Substitutions in a minibinder against a bacterial Rep family protein

The surface that the binder covered on its target, a bacterial Rep family protein, was built around a beta sheet. It offered an edge strand for backbone pairing, a largely nonpolar patch on the face of the sheet, and a rim of loops and helices.

The target sequence, possibly a single domain of the protein: MAKYTKASTWGMVVYPESAPENWQELLSETFMQFAVSPLHDKDINPDGEIKKPHWHVILIWDGPVTQNAAMKIAEKVNAPQPVKLESVRGAYR

The starting binder, 66 residues long: SVDEIDERTVRKIRRAKGNEEVRKALRDGELKSETVIVRVKVPVKDEDGETEFELILRRKKKEDEQ

Predicted structure:
């Protein structure tokens, strides 16, 4: 059941190293609503190395969607597989 | 990583999206572009600080007018 859970919000990480230069425009062209963090370019791994620069992106749908729908959006910006973000009520069915 | 996005952040983002002021701006078409940017302050997971997300909302196309 949890494996097939739908959610209306999904989190993904976008890397400037991999993403198209116009990745936010690509998302906007889908009429996707999304939220973008500031660029994280100073995070440090536990081993003392600097993490790759990245943005945290929250993808927002009007209703619950599957992981496959979220992955299609991530593919447009060359981002790794998105993860479900917990909703206030739980996106069950 | 995704651990930095918690339920409080998601809740605040969704609440900002539904804010009456934002909805009015999207309806009224006074914006210079079809995109609305709303800045939302959210807590940083496992830290005392806050960070700021930009919520990007796209107006419905004007094709309904033409």
């Amino acid at each position: 059941m949890a494996k097939y859970t739908k959610a209306s919000t999904w989190g993904m990480v976008v890397y400037p190293e991999s993403a198209p230069e116009n990745w936010q425009e690509l998302l906007s062209e889908t009429f996707m609503q999304f939220a973008v963090s500031p660029l994280h370019d100073k995070d440090i791994n536990p081993d003392g190395e600097i993490k790759k620069p990245h943005w945290h992106v929250i993808l927002i749908w009007d209703g619950p969607v599957t992981q496959n729908a979220a992955m299609k959006i991530a593919e447009k910006v060359n981002a790794p597989q998105p993860v479900k973000l917990e909703s206030v009520r739980g996106a069950y069915r | 990583s995704v651990d930095e996005i918690d339920e409080r952040t998601v809740r605040k983002i969704r609440r900002a999206k539904g804010n009456e002021e934002v909805r009015k701006a999207l309806r009224d078409g006074e914006l210079k572009s079809e995109t609305v940017i709303v800045r939302v302050k959210v807590p940083v997971k496992d830290e005392d600080g806050e960070t700021e997300f930009e919520l990007i909302l796209r107006r419905k196309k004007k094709e309904d007018e033409q």

All structures and binding effects described here were computed rather than measured, and they may be mistaken.

In the starting model, the binder's second strand paired with the target's edge, binder Glu54 and Ile56 making backbone hydrogen bonds to target Val36 and Phe34. Binder Phe53 lay against target Ala35, Val36, Ser37, His56 and Ile58, while the binder's opening loop and first helix covered more of the sheet. Each step made substitutions in the template, the best design up to that point.

Step 1. Arginine 11 to leucine with arginine 59 to tryptophan likely made the binder, by prediction, neither tighter nor looser than the template. Position 11, in the first helix, grazed target Val88 with either side chain. Position 59, in the second strand, brushed target Phe31 and, as tryptophan, Gln33 too. Such marginal positions probably buried little of the added nonpolar surface, and neither substitution was kept.

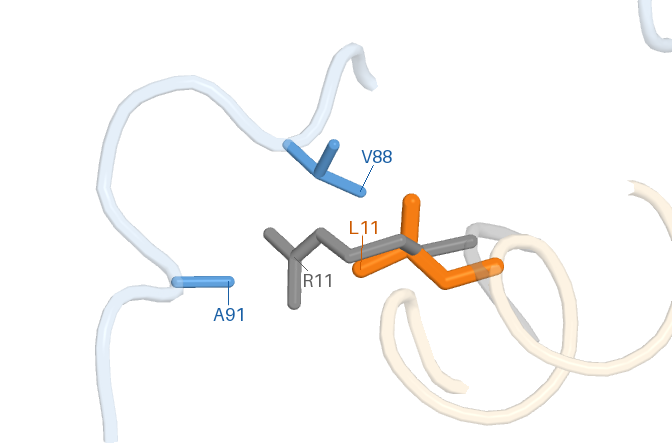
Arginine 11 to leucine near target Val88 and Ala91, with the old side chain gray, the new one orange and target residues blue. Throughout, dashed lines are the polar contacts of just the one model drawn; the text goes by what most predictions agree on, which may be fewer bonds.

Step 2. Predicted binding by the variant with valine 10 to threonine and phenylalanine 53 to leucine trailed far behind that of the template. Binder Val10 had rested on target Thr9 and Leu85, and Phe53 on the sheet's central patch. The variant could not be placed reliably, so its contacts were unknown. A hydroxyl beside nonpolar surface, the loss of a broad ring, or both may have been responsible.

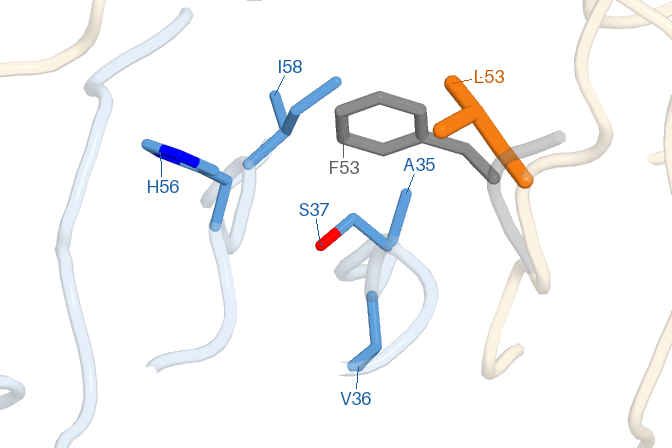
Phenylalanine 53 to leucine, with target Ala35, Val36, Ser37, His56 and Ile58.

Step 3. Had the binder taken on arginine 11 to leucine and isoleucine 13 to valine, the expected result would have been no change in binding. Both helix positions kept their partners, 11 skimming target Val88 and 13 sitting against target Ala35, which the shorter valine evidently still reached. The template stayed as it was.

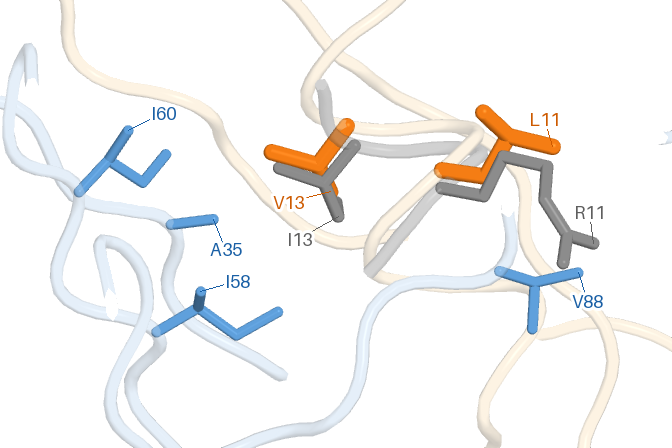
Isoleucine 13 to valine and arginine 11 to leucine, with target Ala35, Ile58, Ile60 and Val88.

Step 4. Glutamate 7 to valine, phenylalanine 53 to serine and glutamate 54 to methionine were assessed; the binder was predicted to underperform the template badly. No dependable bound structure emerged. Binder Glu7, in the first helix, had hardly reached target Val88, and binder Glu54 had bonded through its backbone. Replacing the well-packed ring with a small polar serine was therefore the likeliest cause, though it was not tested alone.

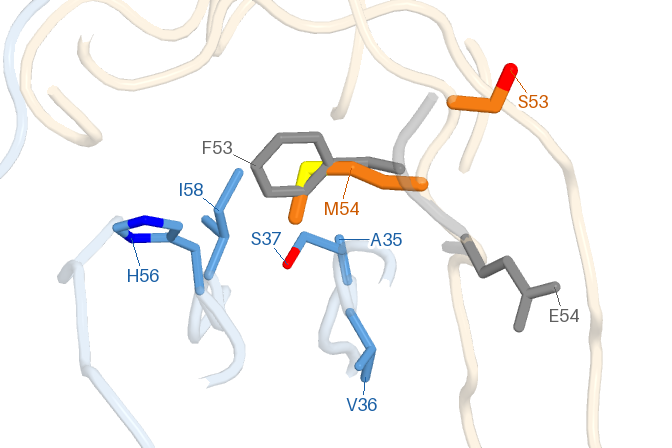
Glutamate 54 to methionine and phenylalanine 53 to serine, with target Ala35, Val36, Ser37, His56 and Ile58.

Step 5. Aspartate 3 to alanine with leucine 31 to threonine gave a binder predicted to be tighter than the template. Both were loop positions without steady target contact; afterwards binder Ala3 lightly touched target His56, while Thr31 stayed clear. Elsewhere, binder Thr35 gained packing against target Phe31, and binder Arg58 a hydrogen bond to target Ser28. Removing a charge may have let the opening loop approach the sheet, but the credit could not be divided. This variant became the template.

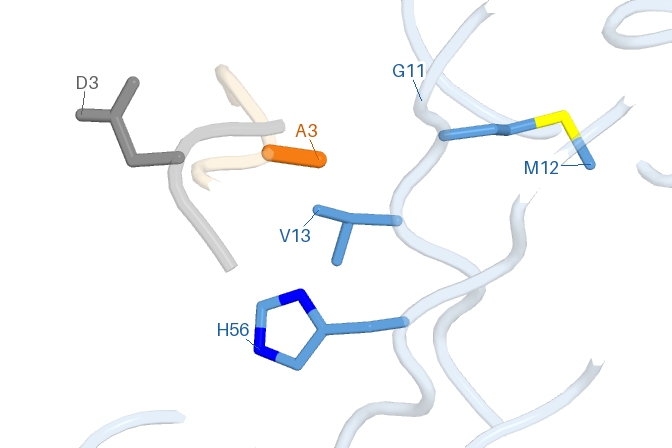
Aspartate 3 to alanine, with the old binder laid onto the new pose beside target Gly11, Met12, Val13 and His56.

Step 6. With arginine 14 to valine, leucine 55 to isoleucine and arginine 58 to lysine, computed binding fell far short of the template's. Binder Arg14 had hydrogen-bonded to target Thr9, and binder Leu55 had covered target Ala35. Binder Arg58 had bonded to both backbone and side chain of target Ser28. Lysine preserves charge but lacks arginine's flat array of hydrogen-bond donors, one possible reason that the variant found no trustworthy placement.

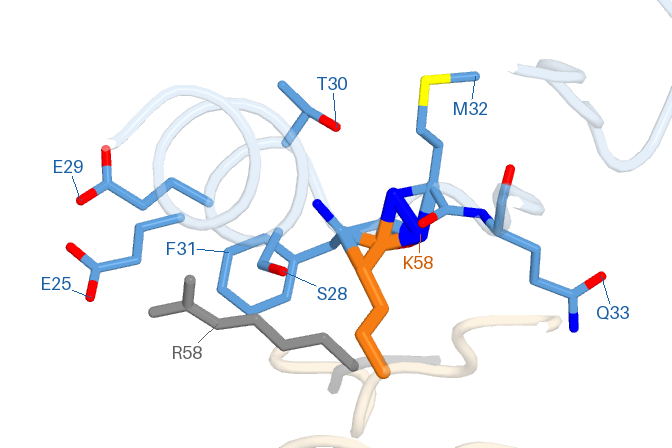
Arginine 58 to lysine, with target residues including Ser28, Glu29, Phe31 and Met32.

Step 7. When the binder took on valine 2 to leucine, phenylalanine 53 to tryptophan and glutamate 54 to aspartate, the predicted result was a large improvement in binding. Binder Val2 had leaned on target Val83, whereas Leu2 settled against target Val13, His54 and His56, with a backbone hydrogen bond to the last. Binder Trp53 met the same residues as phenylalanine with a larger ring, and Asp54 preserved the strand pairing.

Around them, binder Ala3, Ile13 and Thr51 gained packing against target Val83, Ile58 and Pro38 respectively, while binder Val10 loosened and Lys17 lost its hydrogen bond to target Gln33. Fuller coverage of the sheet plausibly explained the gain, although no substitution was isolated. All three passed into the template.

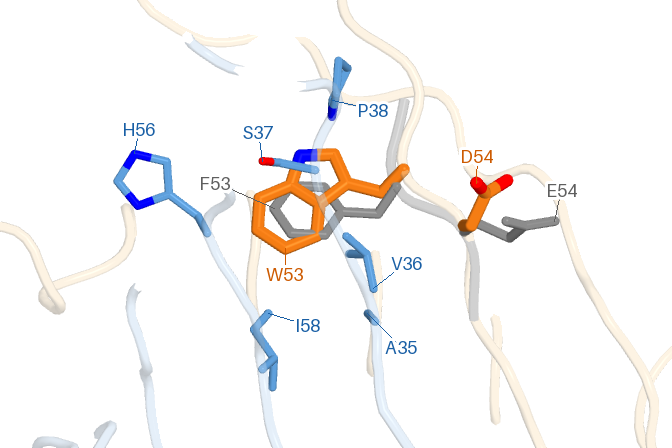
Phenylalanine 53 to tryptophan and glutamate 54 to aspartate, with target Ala35 through Pro38, His56 and Ile58.

Step 8. Lysine 24 to arginine and lysine 60 to arginine were assessed; the modelled binder underperformed the template. Position 24, in the second helix, remained off the interface, and position 60, in the second strand, still lay against target Phe31. Binder Lys17 even regained its bond to target Gln33, so the contacts did not explain the loss.

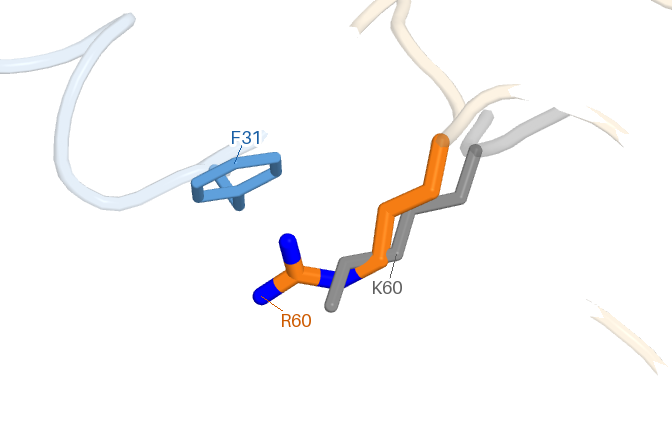
Lysine 60 to arginine beside target Phe31.

Step 9. Valine 10 to threonine, lysine 17 to leucine and leucine 57 to glutamine made for a much looser predicted binder than the template. In the first helix, Val10 had skimmed target Ile58 and Leu85, and Lys17 had lain on target Ile60. In the second strand, Leu57 had pressed against target Gln33. With no reliable complex to inspect, the damage could not be assigned to helix or strand.

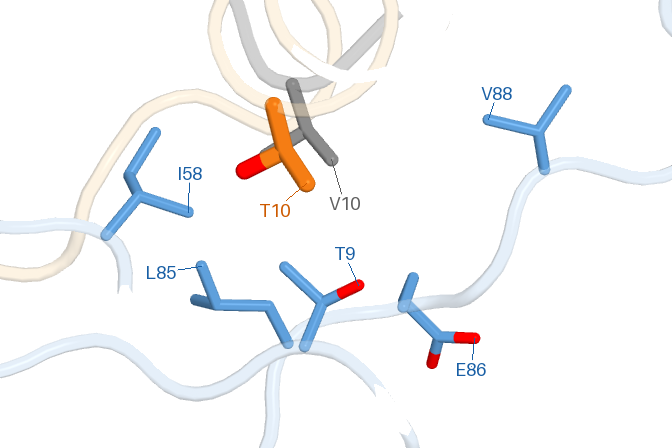
Valine 10 to threonine, with target Thr9, Ile58, Leu85, Glu86 and Val88.

Step 10. Expected binding by the variant with glutamate 7 to proline, valine 10 to threonine and lysine 60 to arginine trailed that of the template. Position 7 lost its faint touch on target Ala91, and binder Thr10 made only glancing contacts. Position 60 left target Phe31, and binder Thr51 left target Pro38. Weaker packing toward both ends of the second strand may have contributed.

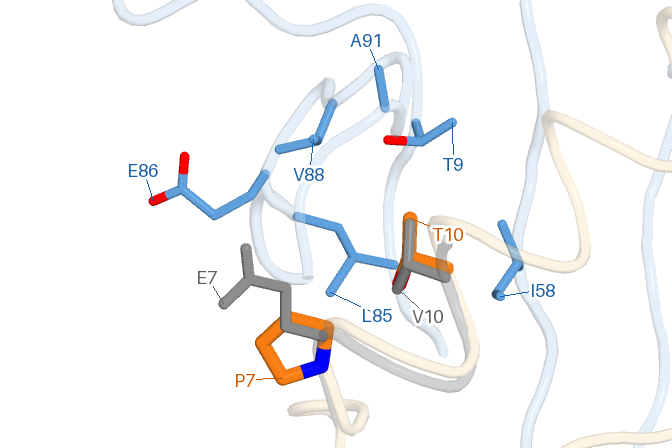
Valine 10 to threonine and glutamate 7 to proline, with target Thr9, Ile58, Leu85, Glu86, Val88 and Ala91.

Step 11. With glutamate 7 to proline, leucine 57 to glutamine and lysine 60 to arginine, the computed result was a large loss of binding. The variant had no convincing bound position. Binder Leu57 and Lys60 had covered target Gln33 and Phe31, so changing both may have unsettled that end of the strand.

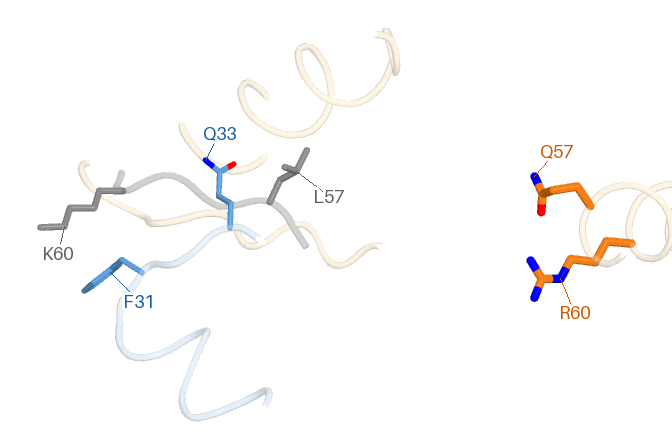
Lysine 60 to arginine and leucine 57 to glutamine, with the variant laid onto the earlier design's pose beside target Phe31 and Gln33.

Step 12. Valine 10 to threonine and lysine 60 to arginine were assessed as a pair; the binder was predicted to underperform the template. Threonine brushed target Ile58 and Leu85 as valine had, but position 60 came away from target Phe31. New hydrogen bonds from binder Lys17 and Arg58 to target Gln33 apparently did not compensate. The loss resembled that of step 10, suggesting that the proline there had mattered little.

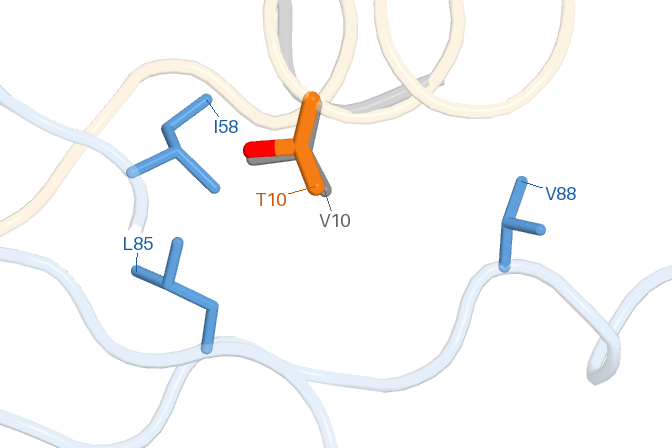
Valine 10 to threonine, with target Ile58, Leu85 and Val88.

Step 13. Isoleucine 5 to leucine, isoleucine 56 to serine and arginine 58 to threonine left the binder far looser than the template in the prediction. Binder Ser56 kept its backbone pairing with target Phe34, but the short Thr58 retained only target Phe31, losing Ser28 and Met32. In the opening loop, position 5 traded target Ile58 for His56. The whole binder shifted, and its Leu2 lost packing against target His54 and His56, so strand pairing alone seemed insufficient to hold it in place.

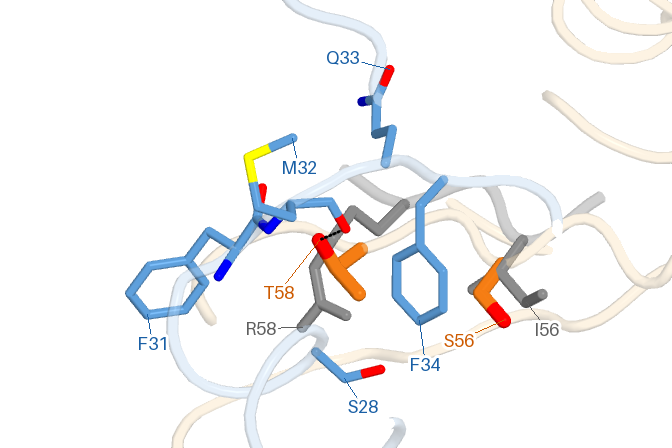
Arginine 58 to threonine and isoleucine 56 to serine, with target Ser28 and Phe31 through Phe34.

Step 14. Modelled binding with alanine 3 to tyrosine, arginine 11 to isoleucine and threonine 51 to tryptophan lagged behind the template's. Binder Ala3 had fitted against target Met12 and Val83, and binder Arg11 by now against target Val88; neither replacement kept steady contact. Binder Trp51 added target His40 to its contact with Pro38, but binder Leu2 lost its histidine packing. Tyrosine may have been too bulky for the space alanine occupied.

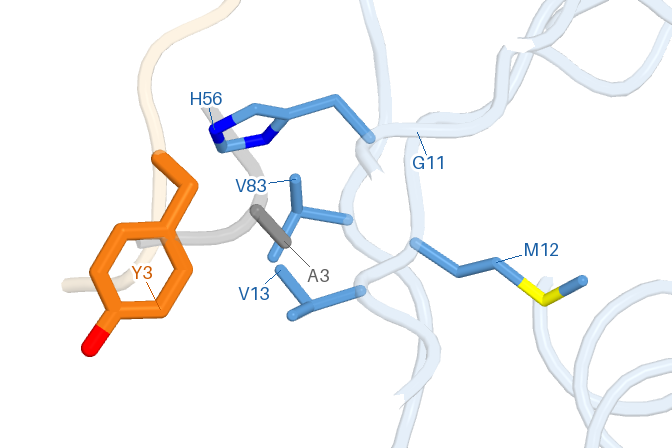
Alanine 3 to tyrosine, with target Gly11, Met12, Val13, His56 and Val83.

Step 15. When the binder took on glutamate 7 to proline and lysine 60 to arginine, the expected result was a loss of binding. Position 7 moved its light touch from target Ala91 to Glu86 and Val88, and position 60 stayed on target Phe31, leaving no clear explanation. Step 11 had differed only by glutamine at 57 and suffered a larger loss, which implicated that substitution, at least in this background.

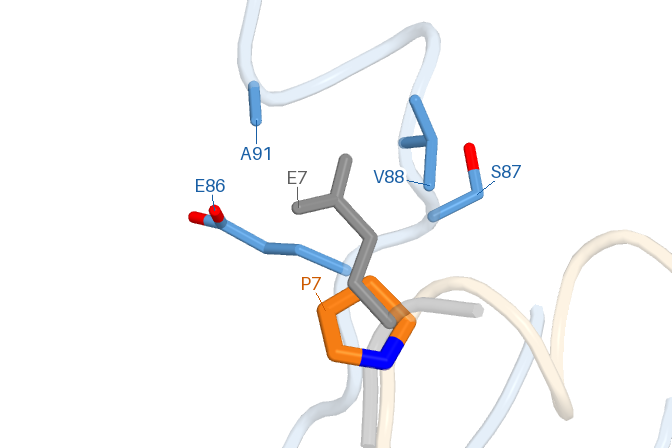
Glutamate 7 to proline, with target Glu86, Ser87, Val88 and Ala91.

Step 16. Aspartate 46 to glycine and lysine 60 to arginine were assessed; the binder's predicted performance fell far below the template's. Loop position 46 had no steady target contact in either form. Nevertheless, binder Leu2 lost its histidine packing, binder Ile13 left target Ile58, and position 60 left target Phe31. A flexible glycine could have disturbed the binder's shape from a distance, though this remained conjecture.

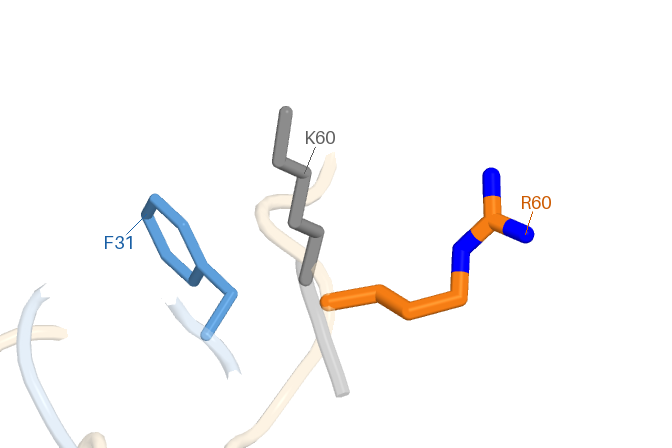
Lysine 60 to arginine, shown with target Phe31.

Step 17. Glutamate 4 to alanine with valine 10 to threonine likely made, as computed, a far looser binder than the template. Position 4 lost only a slight touch on target Val83, and position 10 remained marginal. However, binder Leu2 lost packing against target His54 and His56, and binder Ala3 against target Val83. Binder Glu4 may have helped to arrange the opening loop despite making little contact itself.

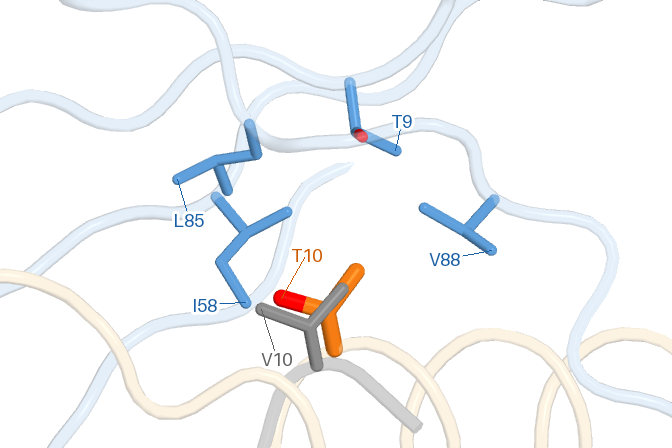
Valine 10 to threonine, with target Thr9, Ile58, Leu85 and Val88.

Step 18. Predicted binding with arginine 14 to valine, isoleucine 56 to methionine and arginine 58 to leucine trailed the template's by a wide margin. Binder Arg14 had hydrogen-bonded to target Thr9 and the backbone of Glu86, and binder Arg58 to the backbone of target Ser28. Nonpolar side chains could not replace those bonds, which probably contributed. Binder Met56 preserved the pairing with target Phe34, while binder Leu2 lost packing against target Val13 and both histidines.

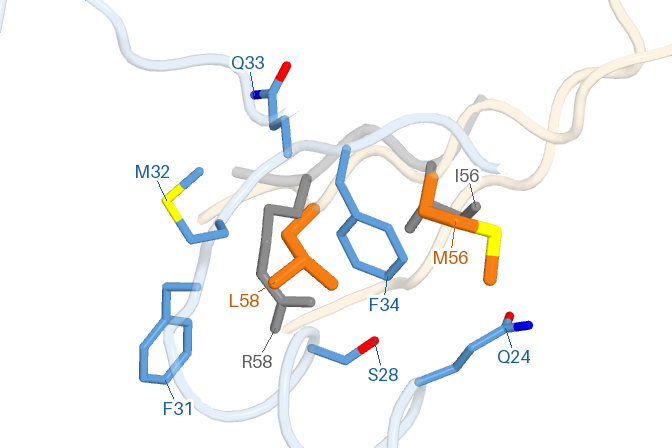
Arginine 58 to leucine and isoleucine 56 to methionine, with target Gln24, Ser28 and Phe31 through Phe34.

Step 19. With lysine 17 to glutamate, aspartate 54 to asparagine and leucine 57 to glutamine, the modelled result was a large loss of binding. Position 17 moved from target Ile60 to Gln33, and position 54 kept its backbone bond. Binder Gln57 gained hydrogen bonds to target Gln33 and the backbone of Phe31, but exposed bonds compete with water and may have earned little. Meanwhile binder Arg58 switched from the backbone of target Ser28 to its side chain, and binder Leu2 again lost its histidine packing.

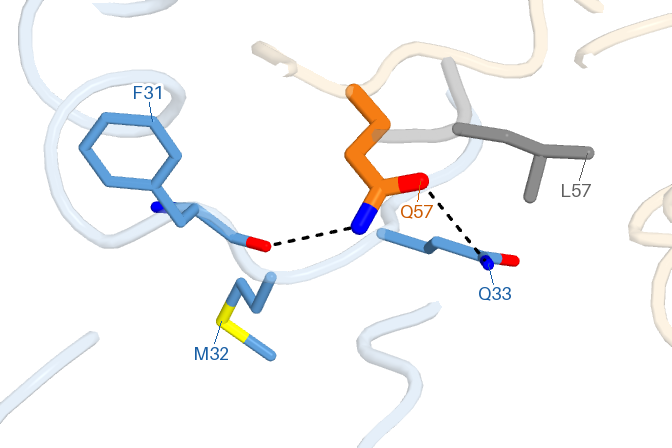
Leucine 57 to glutamine, with target Phe31, Met32 and Gln33.

The best design was the template from step 7, predicted to bind far better than the start and with a confidently modelled interface. It carried alanine 3 and threonine 31 from step 5, together with leucine 2, tryptophan 53 and aspartate 54.

Its sequence: SLAEIDERTVRKIRRAKGNEEVRKALRDGETKSETVIVRVKVPVKDEDGETEWDLILRRKKKEDEQ

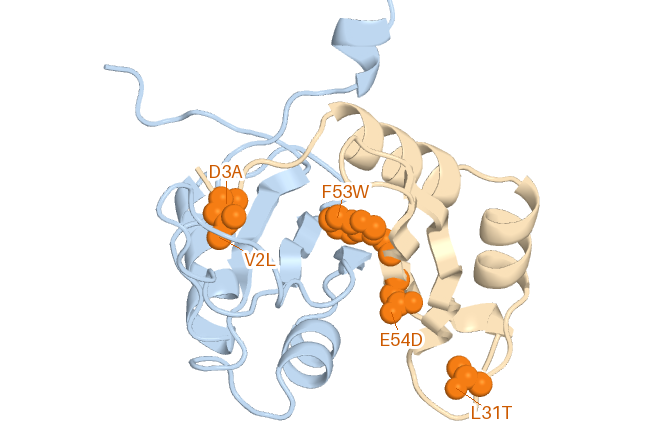
The whole final complex, with the target pale blue, the binder pale orange and the side chains that differ from the start as orange spheres.

Against this target, the predictions favored a paired strand supported by nonpolar packing. Binder positions 54 and 56 supplied backbone bonds to target Val36 and Phe34, and a large aromatic side chain at binder position 53 covered the central patch, flanked by binder Ile5 and Ile13. In the opening loop, the favored combination was leucine at 2, against target Val13, His54 and His56, with a small, uncharged residue at 3. At the rim, the predictions favored arginines at binder positions 14 and 58, long enough to hydrogen-bond to the target's backbone, and leucine at 57.

The predictions disfavored variants that shrank position 53, replaced either of those arginines, or put glutamine at 57 or tyrosine at 3. Every variant with threonine at 10 or arginine at 60 also fared worse, as did those with alanine at 4 or glycine at 46. Because substitutions always came in groups, most of these individual preferences remained inferences. Binder Leu2 often lost packing after substitutions far from it, so the predictions also favored keeping the opening loop seated, whatever was changed elsewhere.